The target was Killer protein, from bacteria.

Target sequence: MIKSLKHKGLEEFFNSGSTRGIQAAHANKLRMQLAALDTATVIEDMNIPGYRLHPLKGDRKGLWSITVNGNWRVTFEFTDGNVYIVNYEDYH

Starting nanobody, numbered sequentially rather than by an antibody scheme: QLQLVESGGGLVQAGGSMRLSCAASGSIYVSLMGWHRQAPGKQRELVAAIFGDETKYDDSVKGRFTISRDNTKNTVYLQMNSLKVEDTAVYYCARLKVQTFRAAYWGQGTQVTVSS

Structure prediction before any mutation:
């Protein structure tokens, strides 16, 4: 279950469906990714074709990344079946 | 935590209609929602699912049942028409996993009994 989001526009989208704070072109993909994150019980539930699930390294160790589109990523912490600090970021 | 509360079940004659409601305690906008049923002595089975505007139905209920939602009320509905005795079951609202359509979270269930 998603317990916290870092990105305010993504949080607004998660709670209300408003695309005001996200790219509208990403809305369908983000809806699918948030639905998957909210119901994941193990990290392997996020190993979905096209998502390119991988752990981050270095200063970001402890976070996971999935691909939205192009350079855009959703990053998150996964602990005991819960998802924390969900972020939506342009990787560059 | 997301809570799911079903209502609208009861006794109905075969050929009749009934509408089930599922009130969620939070937003269901980004949720894959569905209805399962469990007949006596059987496993729970998916009846219908909704995600955005897309719907899916078990073959046994196509043309008779309609799943819908109201995002402003955080409520999912199951309209059941042309009811048959074999539709007798406990009906569960659920939030479903995207990959499997299996439930991640269940409601308490509501009994539907179809008499001949």
């Amino acid at each position: 279950m998603i317990k916290s989001l870092k990105h305010k526009g993504l949080e607004e989208f998660f709670n209300s469906g408003s695309t005001r704070g996200i790219q509208a072109a990403h809305a369908n993909k983000l809806r699918m990714q948030l639905a998957a994150l909210d119901t994941a019980t193990v990290i392997e539930d996020m190993n979905i074709p096209g998502y390119r699930l991988h752990p981050l390294k270095g200063d970001r160790k402890g976070l996971w990344s999935i691909t939205v589109n192009g350079n855009w990523r959703v990053t998150f912490e996964f602990t005991d079946g819960n998802v924390y600090i969900v972020n939506y970021e342009d990787y560059h | 935590q997301l809570q799911l509360v079903e209502s609208g079940g009861g006794l109905v004659q075969a050929g009749g209609s009934m509408r089930l409601s599922c009130a969620a305690s939070g937003s269901i906008y980004v949720s894959l929602m569905g209805w399962h049923r469990q007949a006596p002595g059987k496993q729970r089975e998916l009846v219908a699912a909704i995600f955005g505007d897309e719907t899916k139905y078990d073959d046994s209920v196509k043309g008779r049942f309609t799943i819908s939602r109201d995002n402003t009320k955080n409520t999912v509905y199951l309209q059941m028409n042309s009811l048959k005795v074999e539709d007798t079951a406990v009906y569960y609202c659920a939030r479903l996993k995207v990959q499997t359509f299996r439930a991640a979270y269940w409601g308490q269930g509501t009994q539907v009994t179809v008499s001949s």

Every structure and binding outcome here was predicted by computation, and none was measured.

The first step, p.Lys97Tyr in the nanobody's CDR3, made predicted binding weaker. Lys97 had formed a salt bridge with the target's Asp45, and with tyrosine there the complex could not be modelled with confidence. A neutral aromatic ring cannot replace lysine's positive charge, which was probably what this acidic spot needed. The starting design remained the template, the best design so far and the base for the next change.

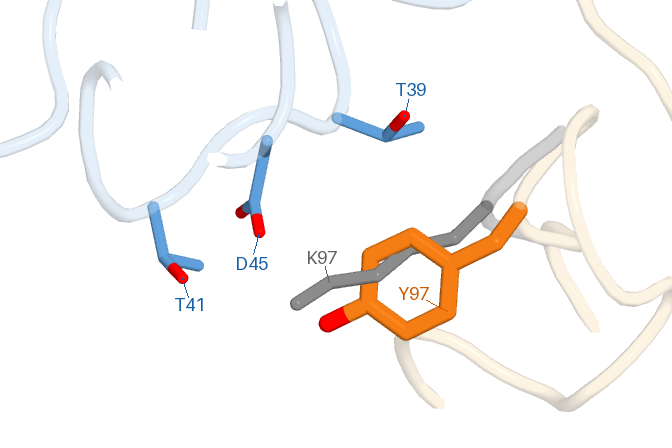
The p.Lys97Tyr change beside target Thr39, Thr41 and Asp45, with the old side chain in gray, the new one in orange and target residues in blue. In every panel, a dashed line is a polar contact in that particular model; some don't hold up in repeat predictions, and the text doesn't count them.

Next, p.Tyr29Leu in CDR1 came together with p.Val98Met in CDR3, and the modelled interaction got much weaker. Tyr29 had rested against target Phe13, Ser16 and Gly17, while Val98 had fitted against Met32, Ala35 and Ala36 on a target helix. No reliable binding arrangement emerged for the variant. Losing the broad ring or lengthening the compact valine could each have spoiled the fit, and this step could not separate them.

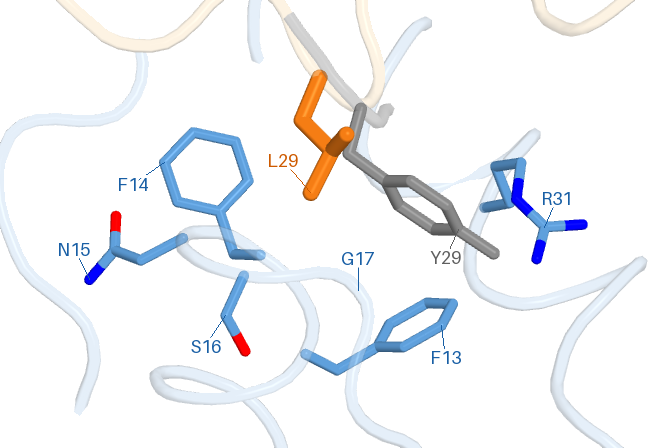
The p.Tyr29Leu change, shown with target residues Phe13 to Gly17 and Arg31.

With p.Val98Ile alone, predicted binding was essentially unchanged. Isoleucine kept valine's contacts with target Met32 and Ala36, though not the one with Ala35. Both side chains are hydrophobic and branch close to the backbone, which may explain why the extra carbon was tolerated. It brought no clear benefit, so the template kept valine.

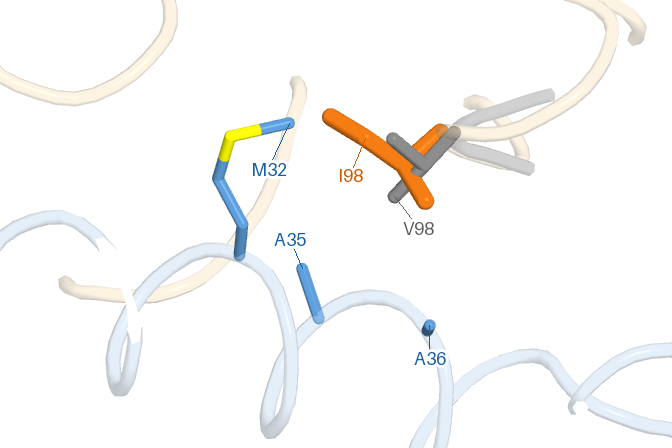
The p.Val98Ile change against target Met32, Ala35 and Ala36.

One position further along CDR3, p.Gln99Glu made the modelled interaction stronger. Gln99 had hydrogen bonded to the backbone of target Asp45 and leaned on Ile48, whereas glutamate only grazed them. Those thinner contacts did not explain the gain, especially with a negative charge now near an aspartate. However, the binder's Lys97 picked up a hydrogen bond to the backbone of target Thr39, so the benefit may have been indirect. Glu99 became part of the template.

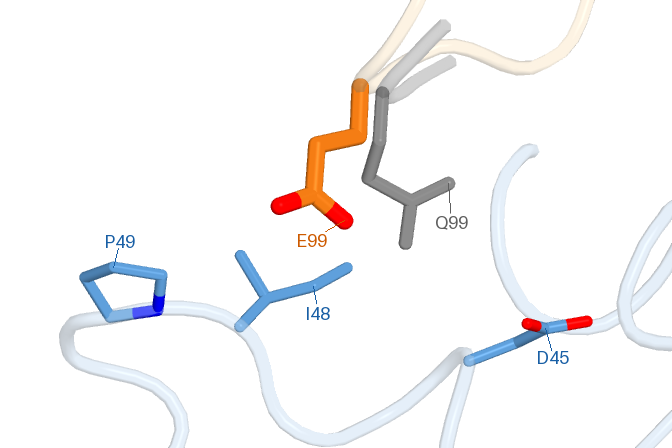
The p.Gln99Glu change near target Asp45, Ile48 and Pro49.

Reversing that charge with p.Glu99Lys gave weaker predicted binding. Like glutamate, lysine made only glancing contact, in its case with target Glu44, Asn47 and Ile48, and it formed no salt bridge despite the acidic neighborhood. The bond from binder Lys97 to the target's Thr39 backbone disappeared. Across glutamine, glutamate and lysine, position 99 seemed to matter more for how the loop sat than for what it touched.

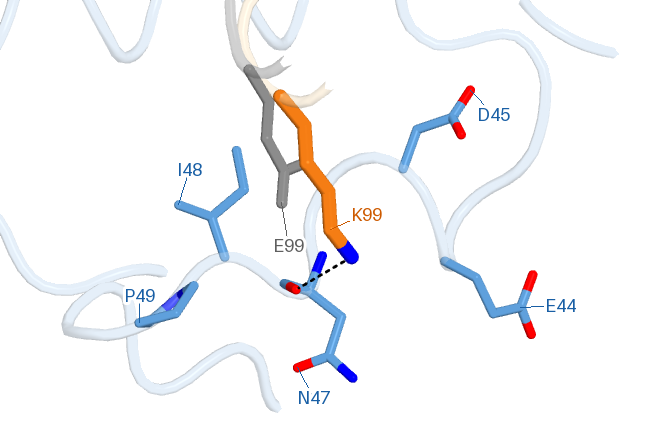
The p.Glu99Lys change with target Glu44, Asp45, Asn47 and Ile48.

In CDR1, p.Val30Tyr left the modelled interaction far weaker. Valine had nestled among target Phe13, Phe14, Arg31 and Leu34, a largely hydrophobic patch where helices meet. The tyrosine variant could not be placed on the target with any certainty. A site that suited a small branched side chain probably had no room for a large ring with a polar tip.

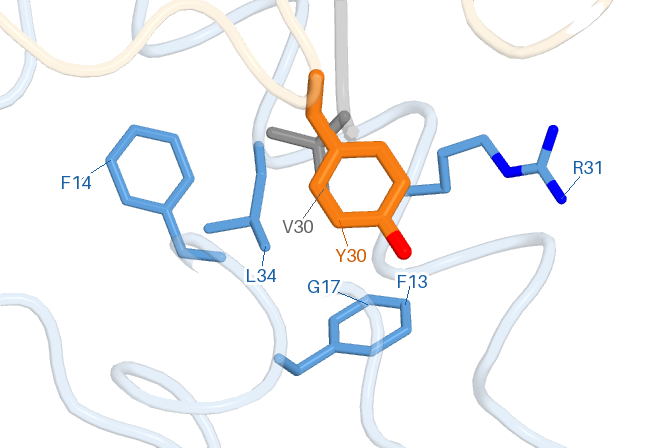
The p.Val30Tyr change among target Phe13, Phe14, Arg31 and Leu34.

The next step, p.Lys97Asn in CDR3, weakened predicted binding. In the template, lysine reached both the backbone of target Thr39 and the charged side chain of Asp45. Asparagine, shorter and neutral, merely brushed Thr39. Together with the earlier tyrosine, this suggested that being able to hydrogen bond was not enough here, and that the position needed lysine's charge and flexible reach.

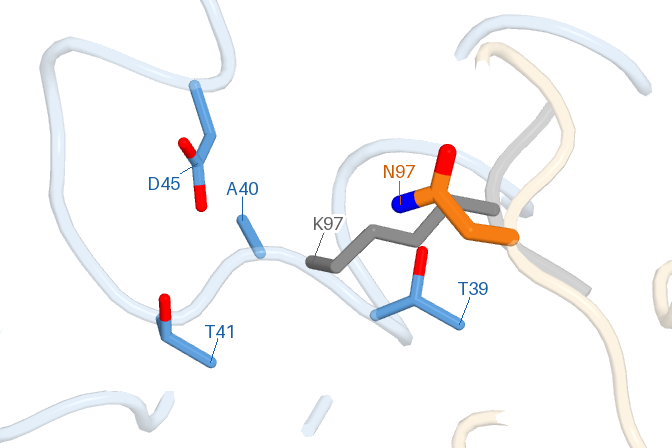
The p.Lys97Asn change beside target Thr39, Ala40, Thr41 and Asp45.

After p.Gly52Leu in CDR2, predicted binding was much weaker. Glycine had made only faint contact with target Arg31, and the leucine variant yielded no trustworthy model of the complex. A bulky, greasy side chain may have been a poor neighbor for the arginine's charged end, although there were no new contacts to confirm that.

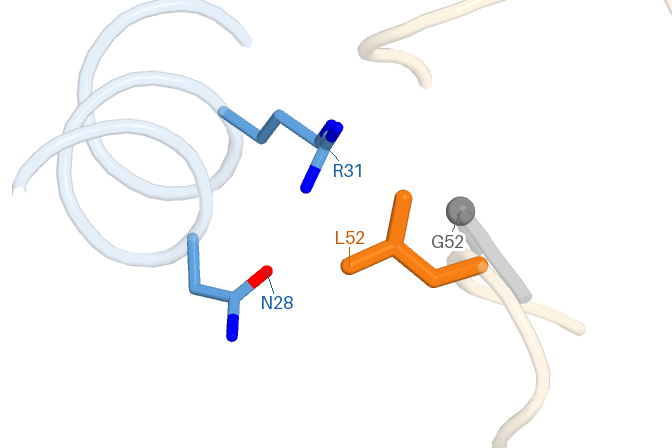
The p.Gly52Leu change near target Asn28 and Arg31.

Back in CDR1, p.Tyr29Arg sharply weakened the modelled interaction. Tyrosine's ring had lain across target Phe13, Ser16 and Gly17, at the end of a helix, and with arginine the binder's position became uncertain. Neither replacement tried here was aromatic, so the ring plausibly mattered. A positive charge may also have been unwelcome near the target's Arg31.

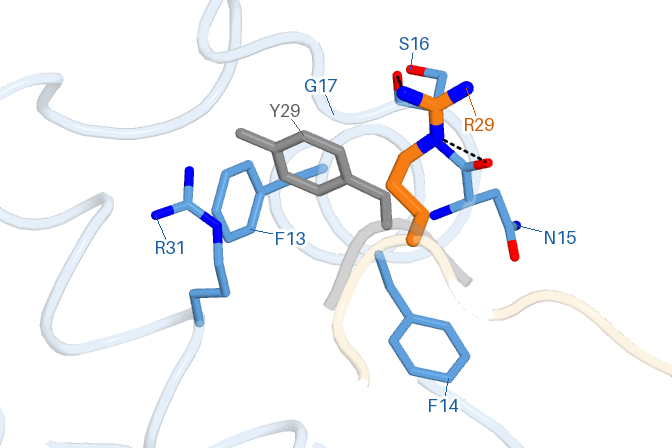
The p.Tyr29Arg change alongside target residues Phe13 to Gly17 and Arg31.

The CDR2 change p.Phe51Leu made predicted binding far weaker. Phenylalanine had spanned target Arg31, Met32 and Ala35, while leucine reached Arg31 and Met32 but fell short of Ala35. Binder Lys97 also lost its hydrogen bond to the target's Thr39 backbone. Hydrophobicity alone was apparently insufficient, and the ring's breadth may have helped seat the binder along this helix.

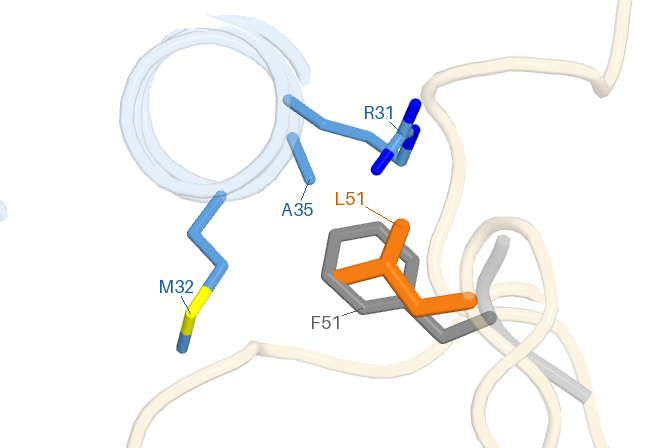
The p.Phe51Leu change against target Arg31, Met32 and Ala35.

With p.Arg95Leu, at the start of CDR3, predicted binding was stronger. Arginine had formed a salt bridge with target Asp38 and pressed against Thr39, and leucine retained only the Thr39 contact. The contacts alone did not account for the improvement. One possibility is that the salt bridge did not repay the cost of pulling charged groups out of water, a cost leucine avoids. Leu95 joined Glu99 in the template.

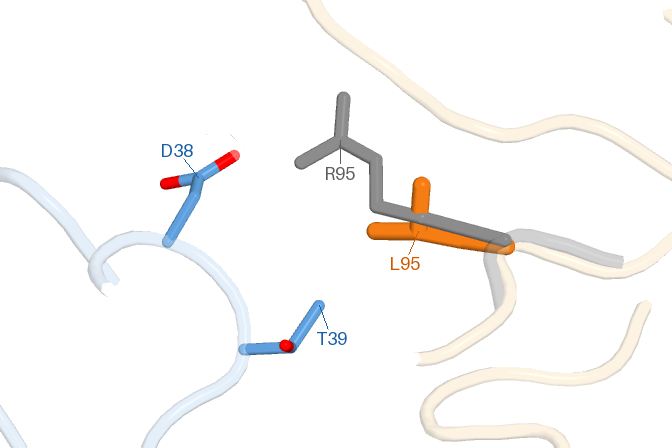
The p.Arg95Leu change beside target Asp38 and Thr39.

Near the other end of CDR3 came p.Ala104Asn, and the modelled interaction got weaker. Both alanine and asparagine sat against target Thr39, so no lost contact explained the result. The larger, polar amide may have crowded the site or shed water without finding a hydrogen bond partner in return.

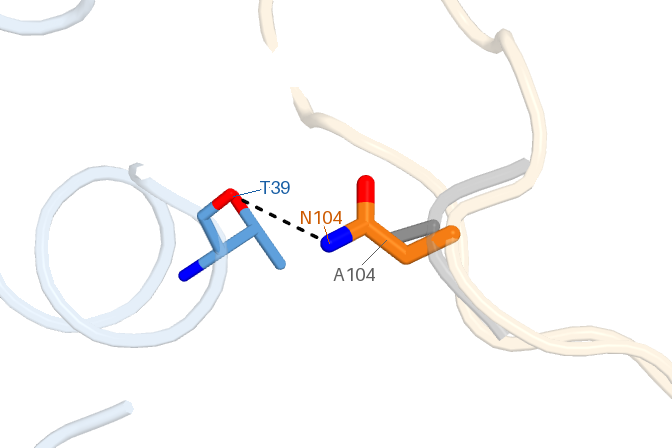
The p.Ala104Asn change next to target Thr39.

The following step repeated p.Val30Tyr, now on the template carrying Leu95, and predicted binding was again much weaker. Valine had still been tucked among target Phe13, Phe14, Arg31 and Leu34, and tyrosine once more left the complex without a dependable structure. The altered CDR3 had evidently done nothing to relax the apparent size limit in CDR1.

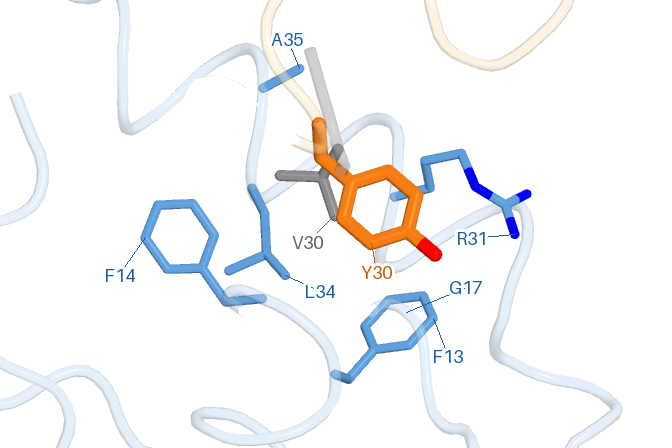
The p.Val30Tyr change with target Phe13, Phe14, Arg31, Leu34 and Ala35.

A pair of CDR2 changes, p.Gly52Asp and p.Asp53Thr, strengthened the modelled interaction. Where glycine had hardly reached target Arg31, Asp52 lay against it and formed a salt bridge. Position 53 had no consistent contact with the target before or after. The new charge pair was the likeliest explanation, and it fitted leucine's poor showing at position 52, but neither change was tested alone. Both were carried into the template.

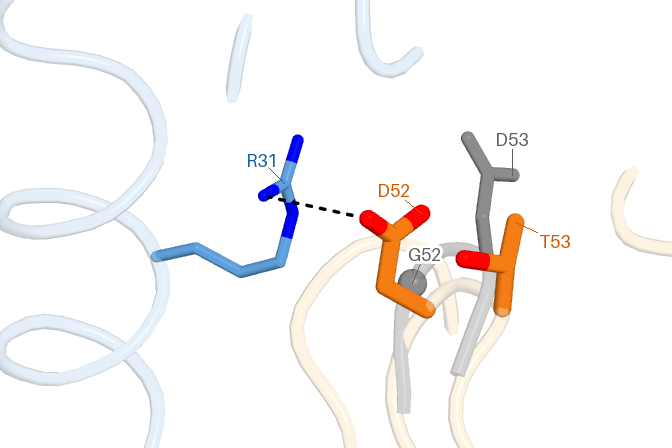
The p.Gly52Asp and p.Asp53Thr changes, shown with target Arg31.

Combining p.Phe51Met with the reversion p.Asp52Gly produced weaker predicted binding. Methionine, like leucine before it, touched target Arg31 and Met32 but missed Ala35, and glycine gave up the salt bridge to Arg31. Elsewhere, binder Tyr29 lost a contact with target Asn15. Since each change removed something from the interface, the decline could not be assigned to either one.

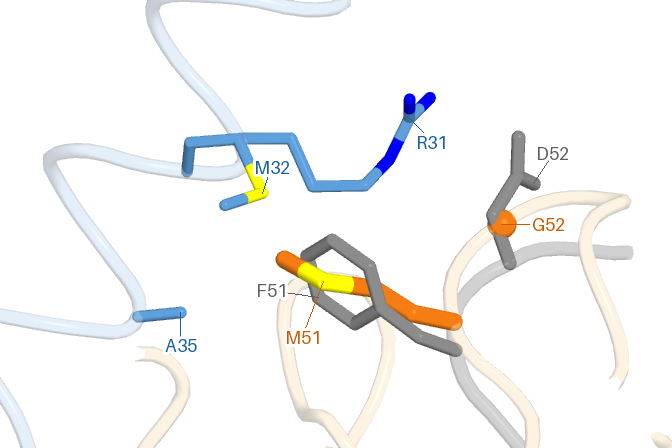
The p.Phe51Met and p.Asp52Gly changes near target Arg31, Met32 and Ala35.

When p.Ser27Gly was made in CDR1, the modelled interaction became far weaker. Serine had hydrogen bonded to the backbone of target Phe14 and Asn15 while sitting snugly against Asn15. The glycine variant found no convincing placement on the target. Glycine has no hydroxyl and makes a backbone more flexible, so it may have both removed an anchor and loosened the loop.

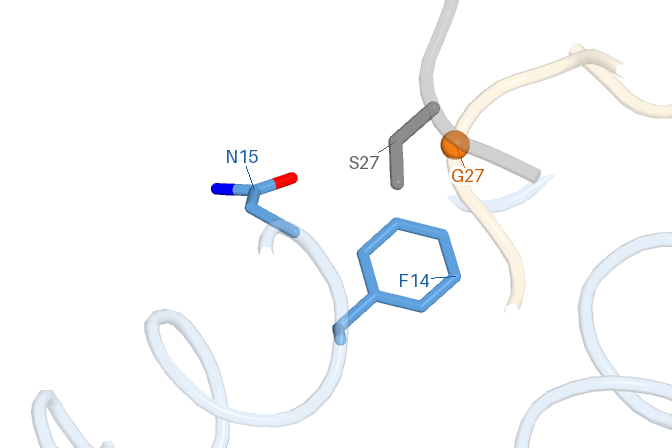
The p.Ser27Gly change beside target Phe14 and Asn15.

In CDR3, p.Ala104Leu led to much weaker predicted binding. Leucine still met target Thr39, as alanine had, but contacts shifted elsewhere. The binder's framework residue Leu2 lost touch with target Met1, and binder Tyr29 left target Asn15 to contact Phe13 and hydrogen bond with Arg31. The extra bulk may have nudged the whole binder. With both polar asparagine and nonpolar leucine faring worse than alanine, size looked like the common problem.

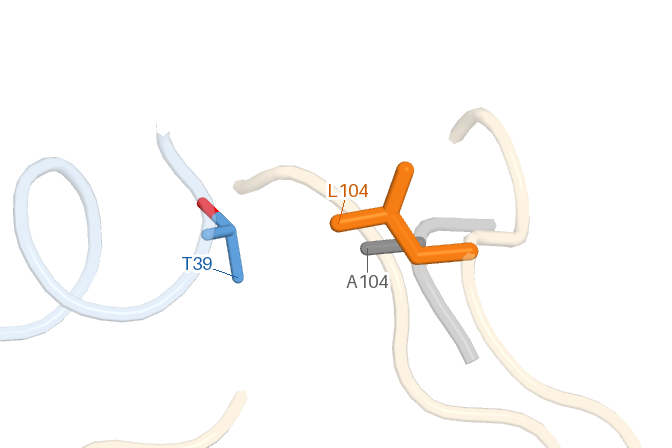
The p.Ala104Leu change next to target Thr39.

The best design overall was the template carrying p.Gly52Asp, p.Asp53Thr, p.Arg95Leu and p.Gln99Glu. Its predicted binding was far stronger than the starting nanobody's, and its interface was modelled with confidence.

Final sequence: QLQLVESGGGLVQAGGSMRLSCAASGSIYVSLMGWHRQAPGKQRELVAAIFDTETKYDDSVKGRFTISRDNTKNTVYLQMNSLKVEDTAVYYCALLKVETFRAAYWGQGTQVTVSS

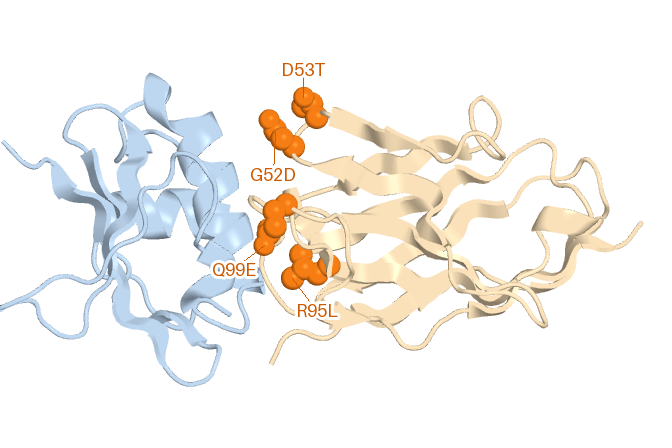
The whole final complex, with the target in pale blue, the binder in pale orange and the side chains that differ from the start as orange spheres.

Taken together, the predictions favored a binder that fitted closely against the target's helices. In CDR1, that meant a small hydrogen bonding serine at 27 for the backbone of target Phe14 and Asn15, an aromatic tyrosine at 29 over Asn15 to Gly17, and a compact valine at 30 among Phe14, Arg31 and Leu34. Around target Met32 and Ala35, they favored a broad phenylalanine at binder position 51 and a branched hydrophobic residue at 98, where valine and isoleucine did about equally well.

Charge was favored at particular places: lysine at binder position 97 for target Asp45 and the Thr39 backbone, and aspartate at 52 for target Arg31, though that aspartate was only seen alongside Thr53. Against target Thr39, the models preferred leucine to a salt-bridging arginine at 95, and a small alanine at 104. Glutamate did best at 99, perhaps indirectly. The changes to avoid, by these predictions, were added bulk at 30 or 104, a large hydrophobic residue at 52, a positive charge at 99, and the loss of the serine at 27, the rings at 29 and 51 or the lysine at 97.